# Antibody substitutions against an AsnC-type transcription regulator

The target is an AsnC-type transcription regulator from Allomeiothermus silvanus, possibly just one domain of it.

Target sequence: MWNSMNPNAADQLAEAKRKAEELQREARTHALLRSTRQSGQPSVSAYVFVSCIRPKAVRRNLRRLPGVVKADALAGSSEAIVVVQEQSREGLEALLNRIRDLPGVLAANFKLAA

Starting antibody Fv, with heavy and light chains each numbered sequentially: VH: EVQLQESGPSLVKPSQTLSLTCSVTGDSSDLDEYSWIRKFPGNKLEYMGYILYDDYTGYHPSLKSRISITRDTSKNQHYLQLSSVTTEDTATYYCANKPSGYWGEGTLVTVSA VL: DIVLTQSPATLSVTPGDSVSLSCRASQSVGEELHWYQQKSHESPRLLIKYASTLQSGIPSRFSGSGSGTDFTLSINSVETEDFGMYFCQQTNTEISTFGGGTKLEIK

Modelled complex:
């Protein structure tokens, strides 16, 4: 019955953190490229950390949402990390709630990209 | 708009299996998630489990050996079975839909000898 | 399990009063906290989802705030139709949990 101090969970968390850091760096690069290629519209980017029941199934549905630039399921965990972009803070918050409403999503949190 | 209605027997004897149906009408999606929740005397609520659009389920650990949630998409119905009931299973039973947040009206089930 | 503690258990007020109801989580649930109202003989009714998002069709006198472990449902100028039970739900875990409820009653 012991599972809260599972050594494999600690290793999985460390791997998830490394992947999150890699996706954050990639998202910043992507945002910079989009701003230099100017579409004439301002944009707001964020990383969304998603807790979910079946991350590969959730990743498929995430990739279909307008505003999702990239989504990955984290290996060996119940998590996905998502790069999102919208035209306003209000649009970003609406997208966050659409993510939370997807089947199998437990939680989602975002941090704005710099 | 989604509407949910629970149905089933209002009285069940100890050791029997409680079987309930959730009938869904209105504007639901084939991707929606459904849950069963019960409210005990004294207003304590317990989330019992869920079923996803492809029949994947998850259950409260204390119920895992006795609970089954299933569905029939052709009838737009979801089912709860809870085996080996005791008087501690007396509660009002609800089904609920994600993403709408709607619950059914609930059905009181009394477990009594 | 994440335990949600609601306070007060009962709140007696006069229509027109403004009130706040508390829900505290034993560990962080981010913004995955939802508020419901249940009047006698009625279905639970979603008021606020994701801590602060007002559900469509809910009067604007209802509002929610908080994140992490401390959450508040506020009712500005209580109306007679608002009396009943209020409970919070967290969905940060696969098996969600509910608070014990606050009964809002007429003084």
């Amino acid at each position: 019955m012991w599972n809260s101090m599972n050594p494999n969970a600690a290793d999985q968390l460390a791997e998830a953190k490394r992947k999150a850091e890699e996706l954050q760096r990639e998202a910043r690069t992507h945002a910079l490229l989009r701003s230099t290629r100017q579409s004439g519209q301002p944009s707001v980017s964020a990383y969304v950390f998603v807790s979910c029941i079946r991350p590969k199934a959730v990743r498929r549905n995430l990739r279909r949402l307008p505003g999702v630039v990239k989504a990955d399921a984290l290996a060996g965990s119940s998590e996905a990390i998502v790069v999102v972009q919208e035209q306003s803070r209000e649009g970003l918050e609406a997208l966050l709630n659409r993510i939370r409403d997807l089947p199998g999503v437990l939680a989602a949190n975002f941090k704005l990209a710099a | 708009e989604v509407q949910l209605q629970e149905s089933g027997p209002s009285l069940v004897k100890p050791s029997q299996t409680l079987s309930l149906t959730c009938s869904v009408t209105g504007d639901s999606s084939d991707l929606d998630e459904y849950s069963w929740i019960r409210k005990f005397p004294g207003n304590k609520l317990e989330y019992m489990g869920y079923i996803l659009y492809d029949d994947y389920t998850g259950y409260h650990p204390s119920l895992k050996s006795r609970i089954s949630i299933t569905r029939d998409t052709s009838k737009n119905q979801h089912y709860l079975q809870l085996s080996s009931v005791t008087t501690e299973d007396t509660a009002t039973y609800y089904c609920a839909n994600k993403p709408s947040g709607y619950w059914g009206e609930g059905t009181l089930v009394t477990v009594s000898a | 399990d994440i335990v949600l503690t609601q306070s007060p258990a009962t709140l007696s007020v006069t229509p027109g009063d403004s009130v706040s109801l508390s829900c505290r989580a034993s560990q962080s649930v981010g913004e995955e906290l939802h508020w419901y109202q249940q009047k006698s003989h009625e279905s639970p009714r979603l008021l606020i989802k994701y801590a602060s998002t007002l559900q469509s069709g809910i009067p604007s006198r209802f509002s929610g705030s908080g994140s992490g472990t401390d959450f508040t449902l506020s009712i500005n100028s209580v109306e007679t139709e608002d009396f009943g039970m209020y409970f919070c739900q967290q969905t940060n875990t696969e098996i969600s949990t509910f608070g014990g409820g606050t009964k809002l009653e007429i003084k």

All structures and binding effects here are computational predictions, not experimental measurements.

## Contacts with the target helix at Arg100 and Asp101

The first variant, heavy Pro99Phe with light Glu31Gln, is predicted to bind better than the start. In heavy CDR3, phenylalanine rests against target Asp101, as proline did. Light Gln31 gives up the glutamate's salt bridge and only grazes target Arg100, while heavy Leu31 gains contact with target Pro103. The salt bridge thus seems dispensable, though neither substitution can be credited alone. Both carry forward into the best design so far.

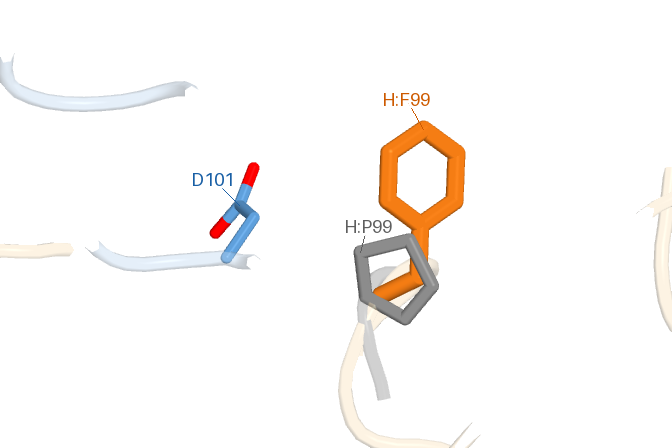
Heavy Pro99Phe beside target Asp101, with the old binder overlaid on the new pose, the old side chain gray, the new one orange and the target blue. Dashes in these pictures mark polar contacts in a single prediction; the discussion ignores those that don't recur across predictions.

Combining heavy Leu52His, light Tyr50Ile and light Asn92Gln brings a large predicted loss. The variant has no reliable pose, so any explanation rests on the earlier contacts. Heavy Leu52 and light Asn92 barely reach the target, but light Tyr50 lies against target Asn97 and Arg100 and hydrogen-bonds to Arg100 and Asp101. Isoleucine has neither the ring nor the hydroxyl, which makes it a plausible cause.

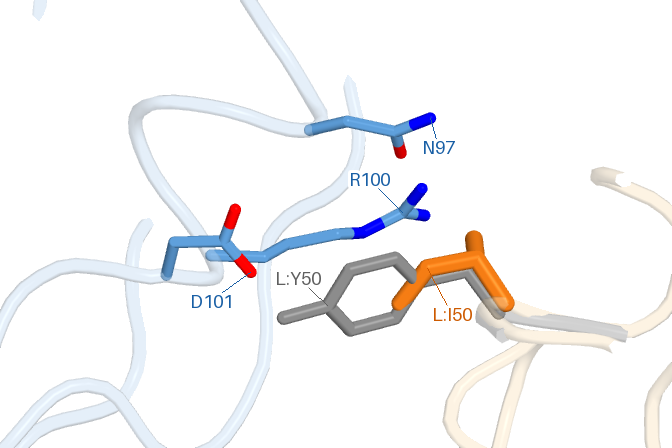
Light Tyr50Ile overlaid on the earlier pose, near target Asn97, Arg100 and Asp101.

Heavy Lys98Ser with light Tyr50Trp is predicted to bind far more weakly, and its placement is uncertain. Heavy Lys98 hydrogen-bonds to the backbone of target Arg100, Leu102 and Val105, where the helix gives way to a loop. Lysine's positive tip suits the carbonyl oxygens typically exposed at a helix end, and serine is probably too short to reach them. Tryptophan's bulk may add to the damage.

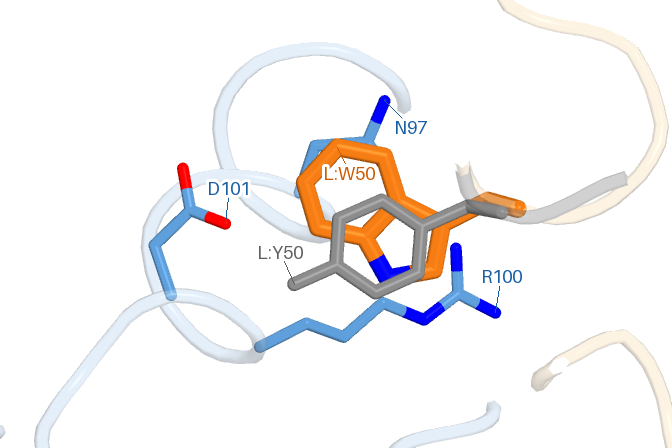
Light Tyr50Trp overlaid on the earlier pose, near target Asn97, Arg100 and Asp101.

## The target loop at Ile53 and Arg54, and its surroundings

Heavy Tyr56Glu plus light Asn92Ser is computed to be strongly unfavorable, with no dependable pose. Heavy Tyr56, in CDR2, covers target Ile53 and Arg54. Glutamate could in principle pair with the arginine, but it offers isoleucine no broad nonpolar face. That probably matters more than light Asn92's faint contact with target Leu106 and Ala107.

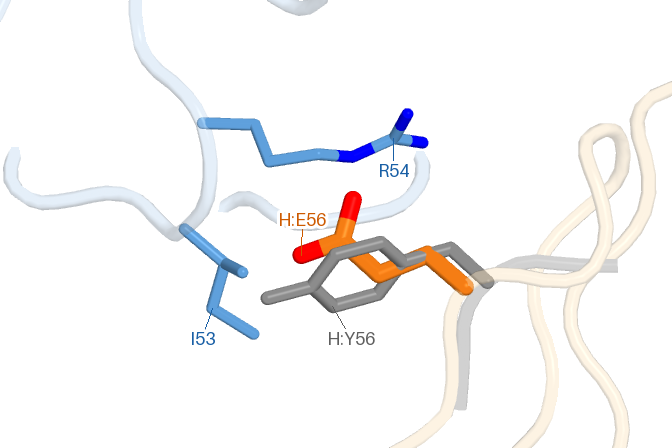
Heavy Tyr56Glu overlaid on the earlier pose, beside target Ile53 and Arg54.

Predicted affinity is much lower for heavy Leu52Ser with light Thr91Val and Glu94Phe. Of the original residues, only light Glu94 makes substantial contact, against target Ile53. Phenylalanine might seem a natural partner for isoleucine, yet no convincing complex emerges. Crowding or altered loop shape is possible, but the contacts do not settle it.

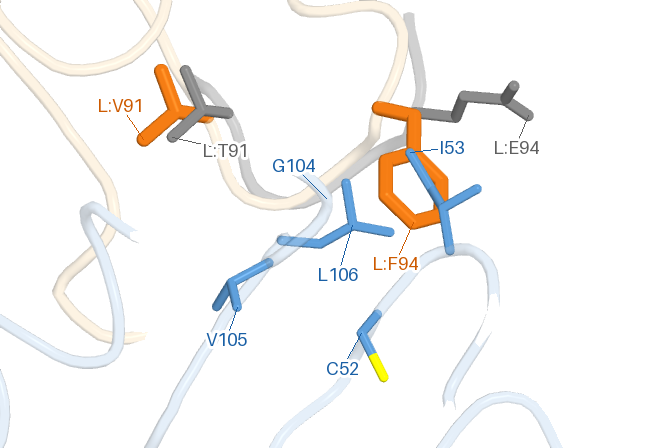
Light Glu94Phe and Thr91Val overlaid on the earlier pose, with target Cys52, Ile53, Gly104, Val105 and Leu106.

A variant carrying heavy Leu31Ser, heavy Asp54Gln and light Gln31Leu is predicted to bind far worse and cannot be placed reliably. Heavy Leu31 sits against target Asn61 and Pro103, a surface serine would cover poorly. Neutral glutamine cannot keep heavy Asp54's salt bridge to target Arg54, and light Leu31 would put a nonpolar group near target Arg100. Any of these could contribute.

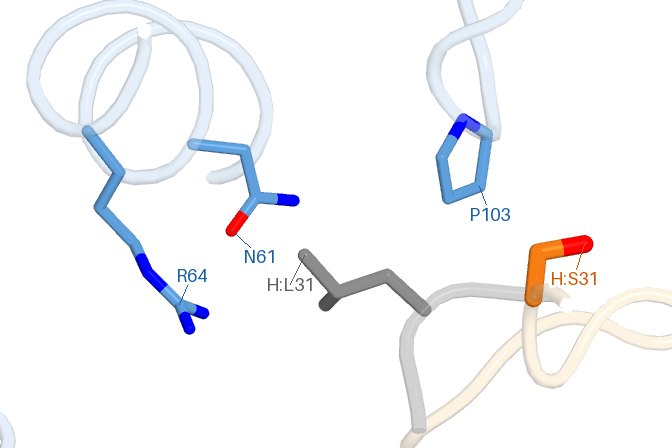
Heavy Leu31Ser overlaid on the earlier pose, near target Asn61, Arg64 and Pro103.

Pairing heavy Asp54Thr with heavy Phe99Leu also gives a large predicted loss and an unresolved pose. Leucine replaces the ring beside target Asp101, and threonine removes the charge facing target Arg54. Both variants that neutralize heavy Asp54 fare badly, suggesting that its salt bridge matters, although neither isolates it.

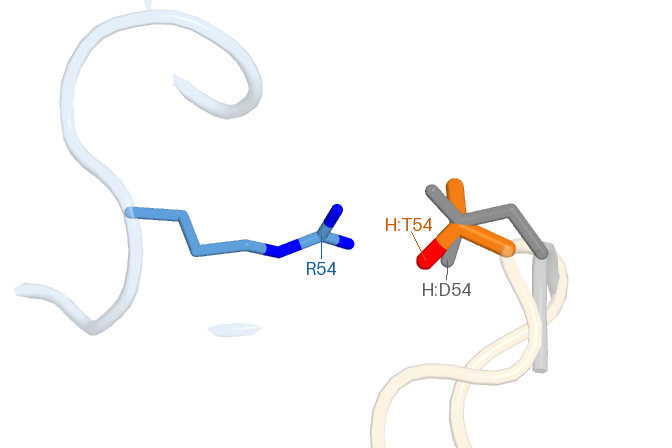
Heavy Asp54Thr overlaid on the earlier pose, facing target Arg54.

## Light CDR2 and the heavy loops around target residues 97 to 105

With light Tyr50His and Thr53Leu, predicted affinity is essentially unchanged. Histidine still lies against target Arg100 but loses tyrosine's hydrogen bonds, and leucine drops threonine's hydrogen bond to target Asn97. Light Glu32 also loses its bond to the backbone of target Ala108, while heavy Leu52 settles against target Pro103. Light Tyr50's hydrogen bonds therefore appear replaceable, and a modestly sized ring may be what counts. Neither substitution is kept.

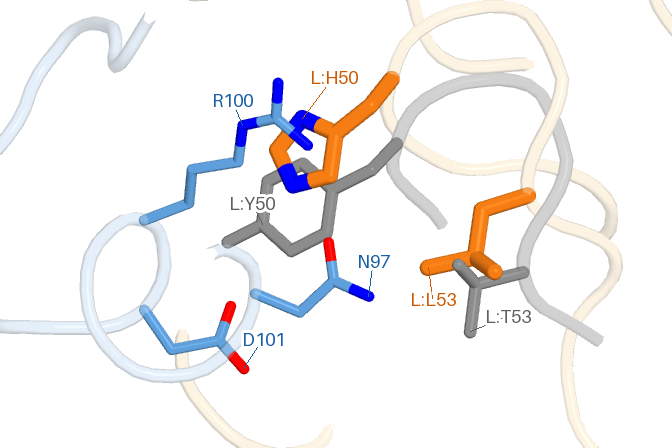
Light Tyr50His and Thr53Leu beside target Asn97, Arg100 and Asp101.

Heavy Leu52Arg together with heavy Phe99His is computed to be highly unfavorable, leaving no trustworthy pose. Histidine changes the ring next to target Asp101, and arginine would bring positive charge close to target Arg54. Yet histidine and serine at heavy 52 also accompany large losses, so this lightly contacting leucine may help shape its own loop.

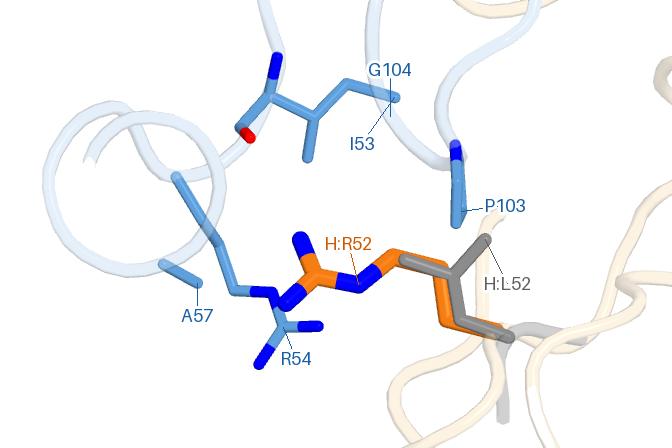
Heavy Leu52Arg overlaid on the earlier pose, near target Ile53, Arg54, Ala57, Pro103 and Gly104.

The light-chain combination Lys49His, Thr53Tyr and Thr91Phe is predicted to bind much more weakly, and its position is unclear. Light Lys49, a framework residue, forms a salt bridge with target Asp101 that the shorter, mostly neutral histidine is unlikely to preserve. The rings replacing the threonines could also crowd the area near target Asn97 and Leu106.

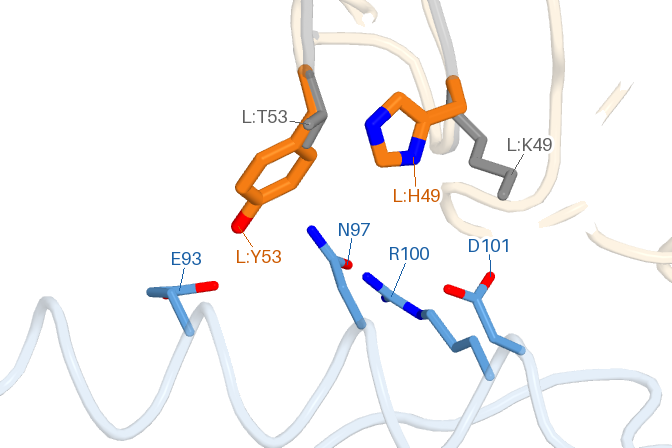
Light Thr53Tyr and Lys49His overlaid on the earlier pose, with target Glu93, Asn97, Arg100 and Asp101.

For heavy Tyr53Ser with heavy Lys98Tyr, the predicted loss is again large, with no credible pose. Heavy Tyr53 hydrogen-bonds to target Asn61 and leans on Pro103, a span serine is unlikely to cover. Tyrosine at heavy 98 lacks the charged tip that engages the target backbone. Like the earlier serine result, this suggests that lysine is needed there.

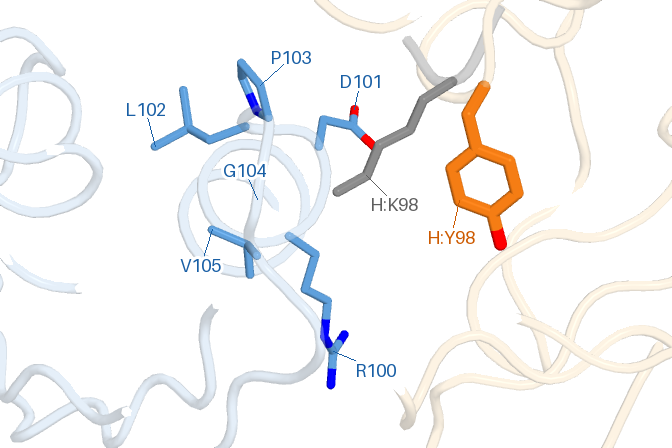
Heavy Lys98Tyr overlaid on the earlier pose, beside target Arg100, Asp101, Leu102, Pro103, Gly104 and Val105.

Heavy Phe99Ala with light Gln55Met yields a predicted gain. Alanine only brushes target Asp101, and neither residue at light 55 contacts the target consistently, so the contacts do not explain the improvement. A large side chain seems unnecessary at heavy 99. Both substitutions join the best design so far.

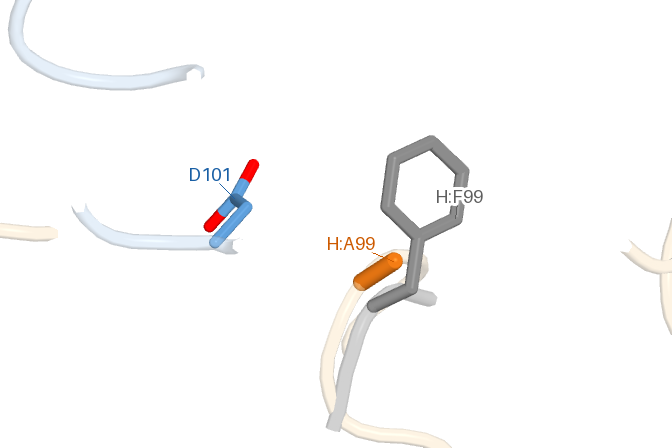
Heavy Phe99Ala beside target Asp101.

## Heavy CDR1 at target Pro103 and Gly104

Heavy Glu33Val plus light Asn92Gly is predicted to bind about as well as the best design so far. Valine keeps contact with target Pro103 but loses the hydrogen bond to the Gly104 backbone, and light Gly92 remains peripheral. New contacts may compensate: heavy Asp30 forms a salt bridge with target Arg64, heavy Leu31 meets target Leu102, and heavy Ala99 presses on target Asp101. The pair is not carried forward.

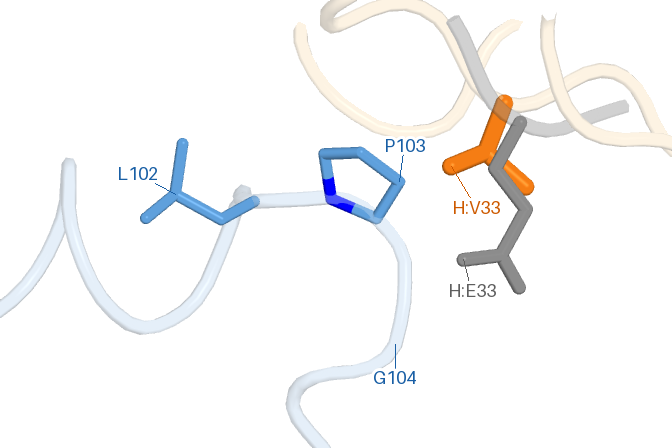
Heavy Glu33Val beside target Leu102, Pro103 and Gly104.

Predicted affinity is far lower with heavy Glu33Asn and Tyr53Arg, and no pose is well supported. Asparagine may fall short of target Gly104, but the valine variant tolerates losing that bond. Suspicion therefore falls more on replacing heavy Tyr53, whose ring suits target Pro103 and whose hydroxyl can reach target Asn61.

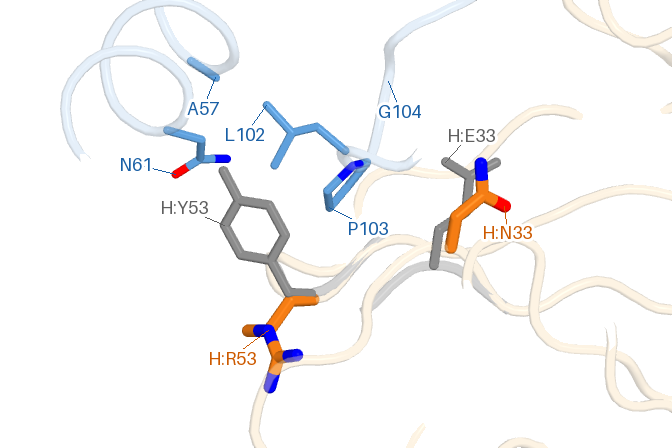
Heavy Tyr53Arg and Glu33Asn overlaid on the earlier pose, with target Ala57, Asn61, Leu102, Pro103 and Gly104.

Heavy Asp32Glu, heavy Glu33Gln and light Thr93Ile together are predicted to bind more tightly. Heavy Gln33 retains both the contact with target Pro103 and the hydrogen bond to the Gly104 backbone. Heavy Glu32 and light Ile93 only skim target Pro103 and Leu106, respectively, like their predecessors. Glutamine's neutral amide may be easier to bury than a carboxylate, but its share of the gain is unknown. All three are kept.

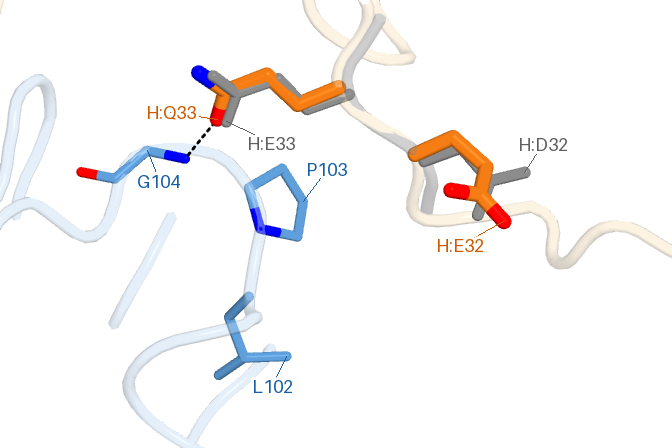
Heavy Glu33Gln and Asp32Glu beside target Leu102, Pro103 and Gly104.

## What the target wants from a binder

That last variant is the best overall, with a confidently modelled interface and much higher predicted affinity than the start. It carries heavy Asp32Glu, Glu33Gln and Pro99Ala, and light Glu31Gln, Gln55Met and Thr93Ile.

Final sequence: VH: EVQLQESGPSLVKPSQTLSLTCSVTGDSSDLEQYSWIRKFPGNKLEYMGYILYDDYTGYHPSLKSRISITRDTSKNQHYLQLSSVTTEDTATYYCANKASGYWGEGTLVTVSA VL: DIVLTQSPATLSVTPGDSVSLSCRASQSVGQELHWYQQKSHESPRLLIKYASTLMSGIPSRFSGSGSGTDFTLSINSVETEDFGMYFCQQTNIEISTFGGGTKLEIK

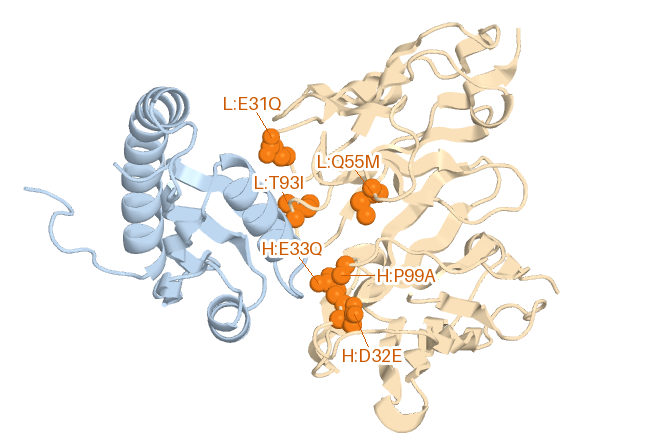
The whole final complex, with the target pale blue, the binder pale orange and side chains that differ from the start as orange spheres.

Since substitutions always come in groups, the preferences at individual positions are inferences. Around the target helix, the predictions favor lysine at heavy 98 for the backbone of Arg100, Leu102 and Val105, lysine at light 49 for Asp101, and tyrosine or possibly histidine at light 50 against Arg100. Light Glu32, never varied, supplies a salt bridge to target Arg100, while neutral light Gln31 hydrogen-bonds to it in the final model.

At target Ile53 and Arg54, the predictions favor the aromatic faces of heavy Tyr56 and the untested heavy Tyr50, along with the negative charge of heavy Asp54. Target Pro103 and Asn61 suit heavy Leu31 and Tyr53, with heavy Gln33 reaching Gly104. Heavy 99 can be small.

The predictions argue against removing the two lysines or heavy Asp54, trading contact tyrosines for nonaromatic residues, and adding bulky rings at light 50, 53, 91 or 94. They also advise caution with heavy Leu52, because a residue with little target contact is not necessarily free to change.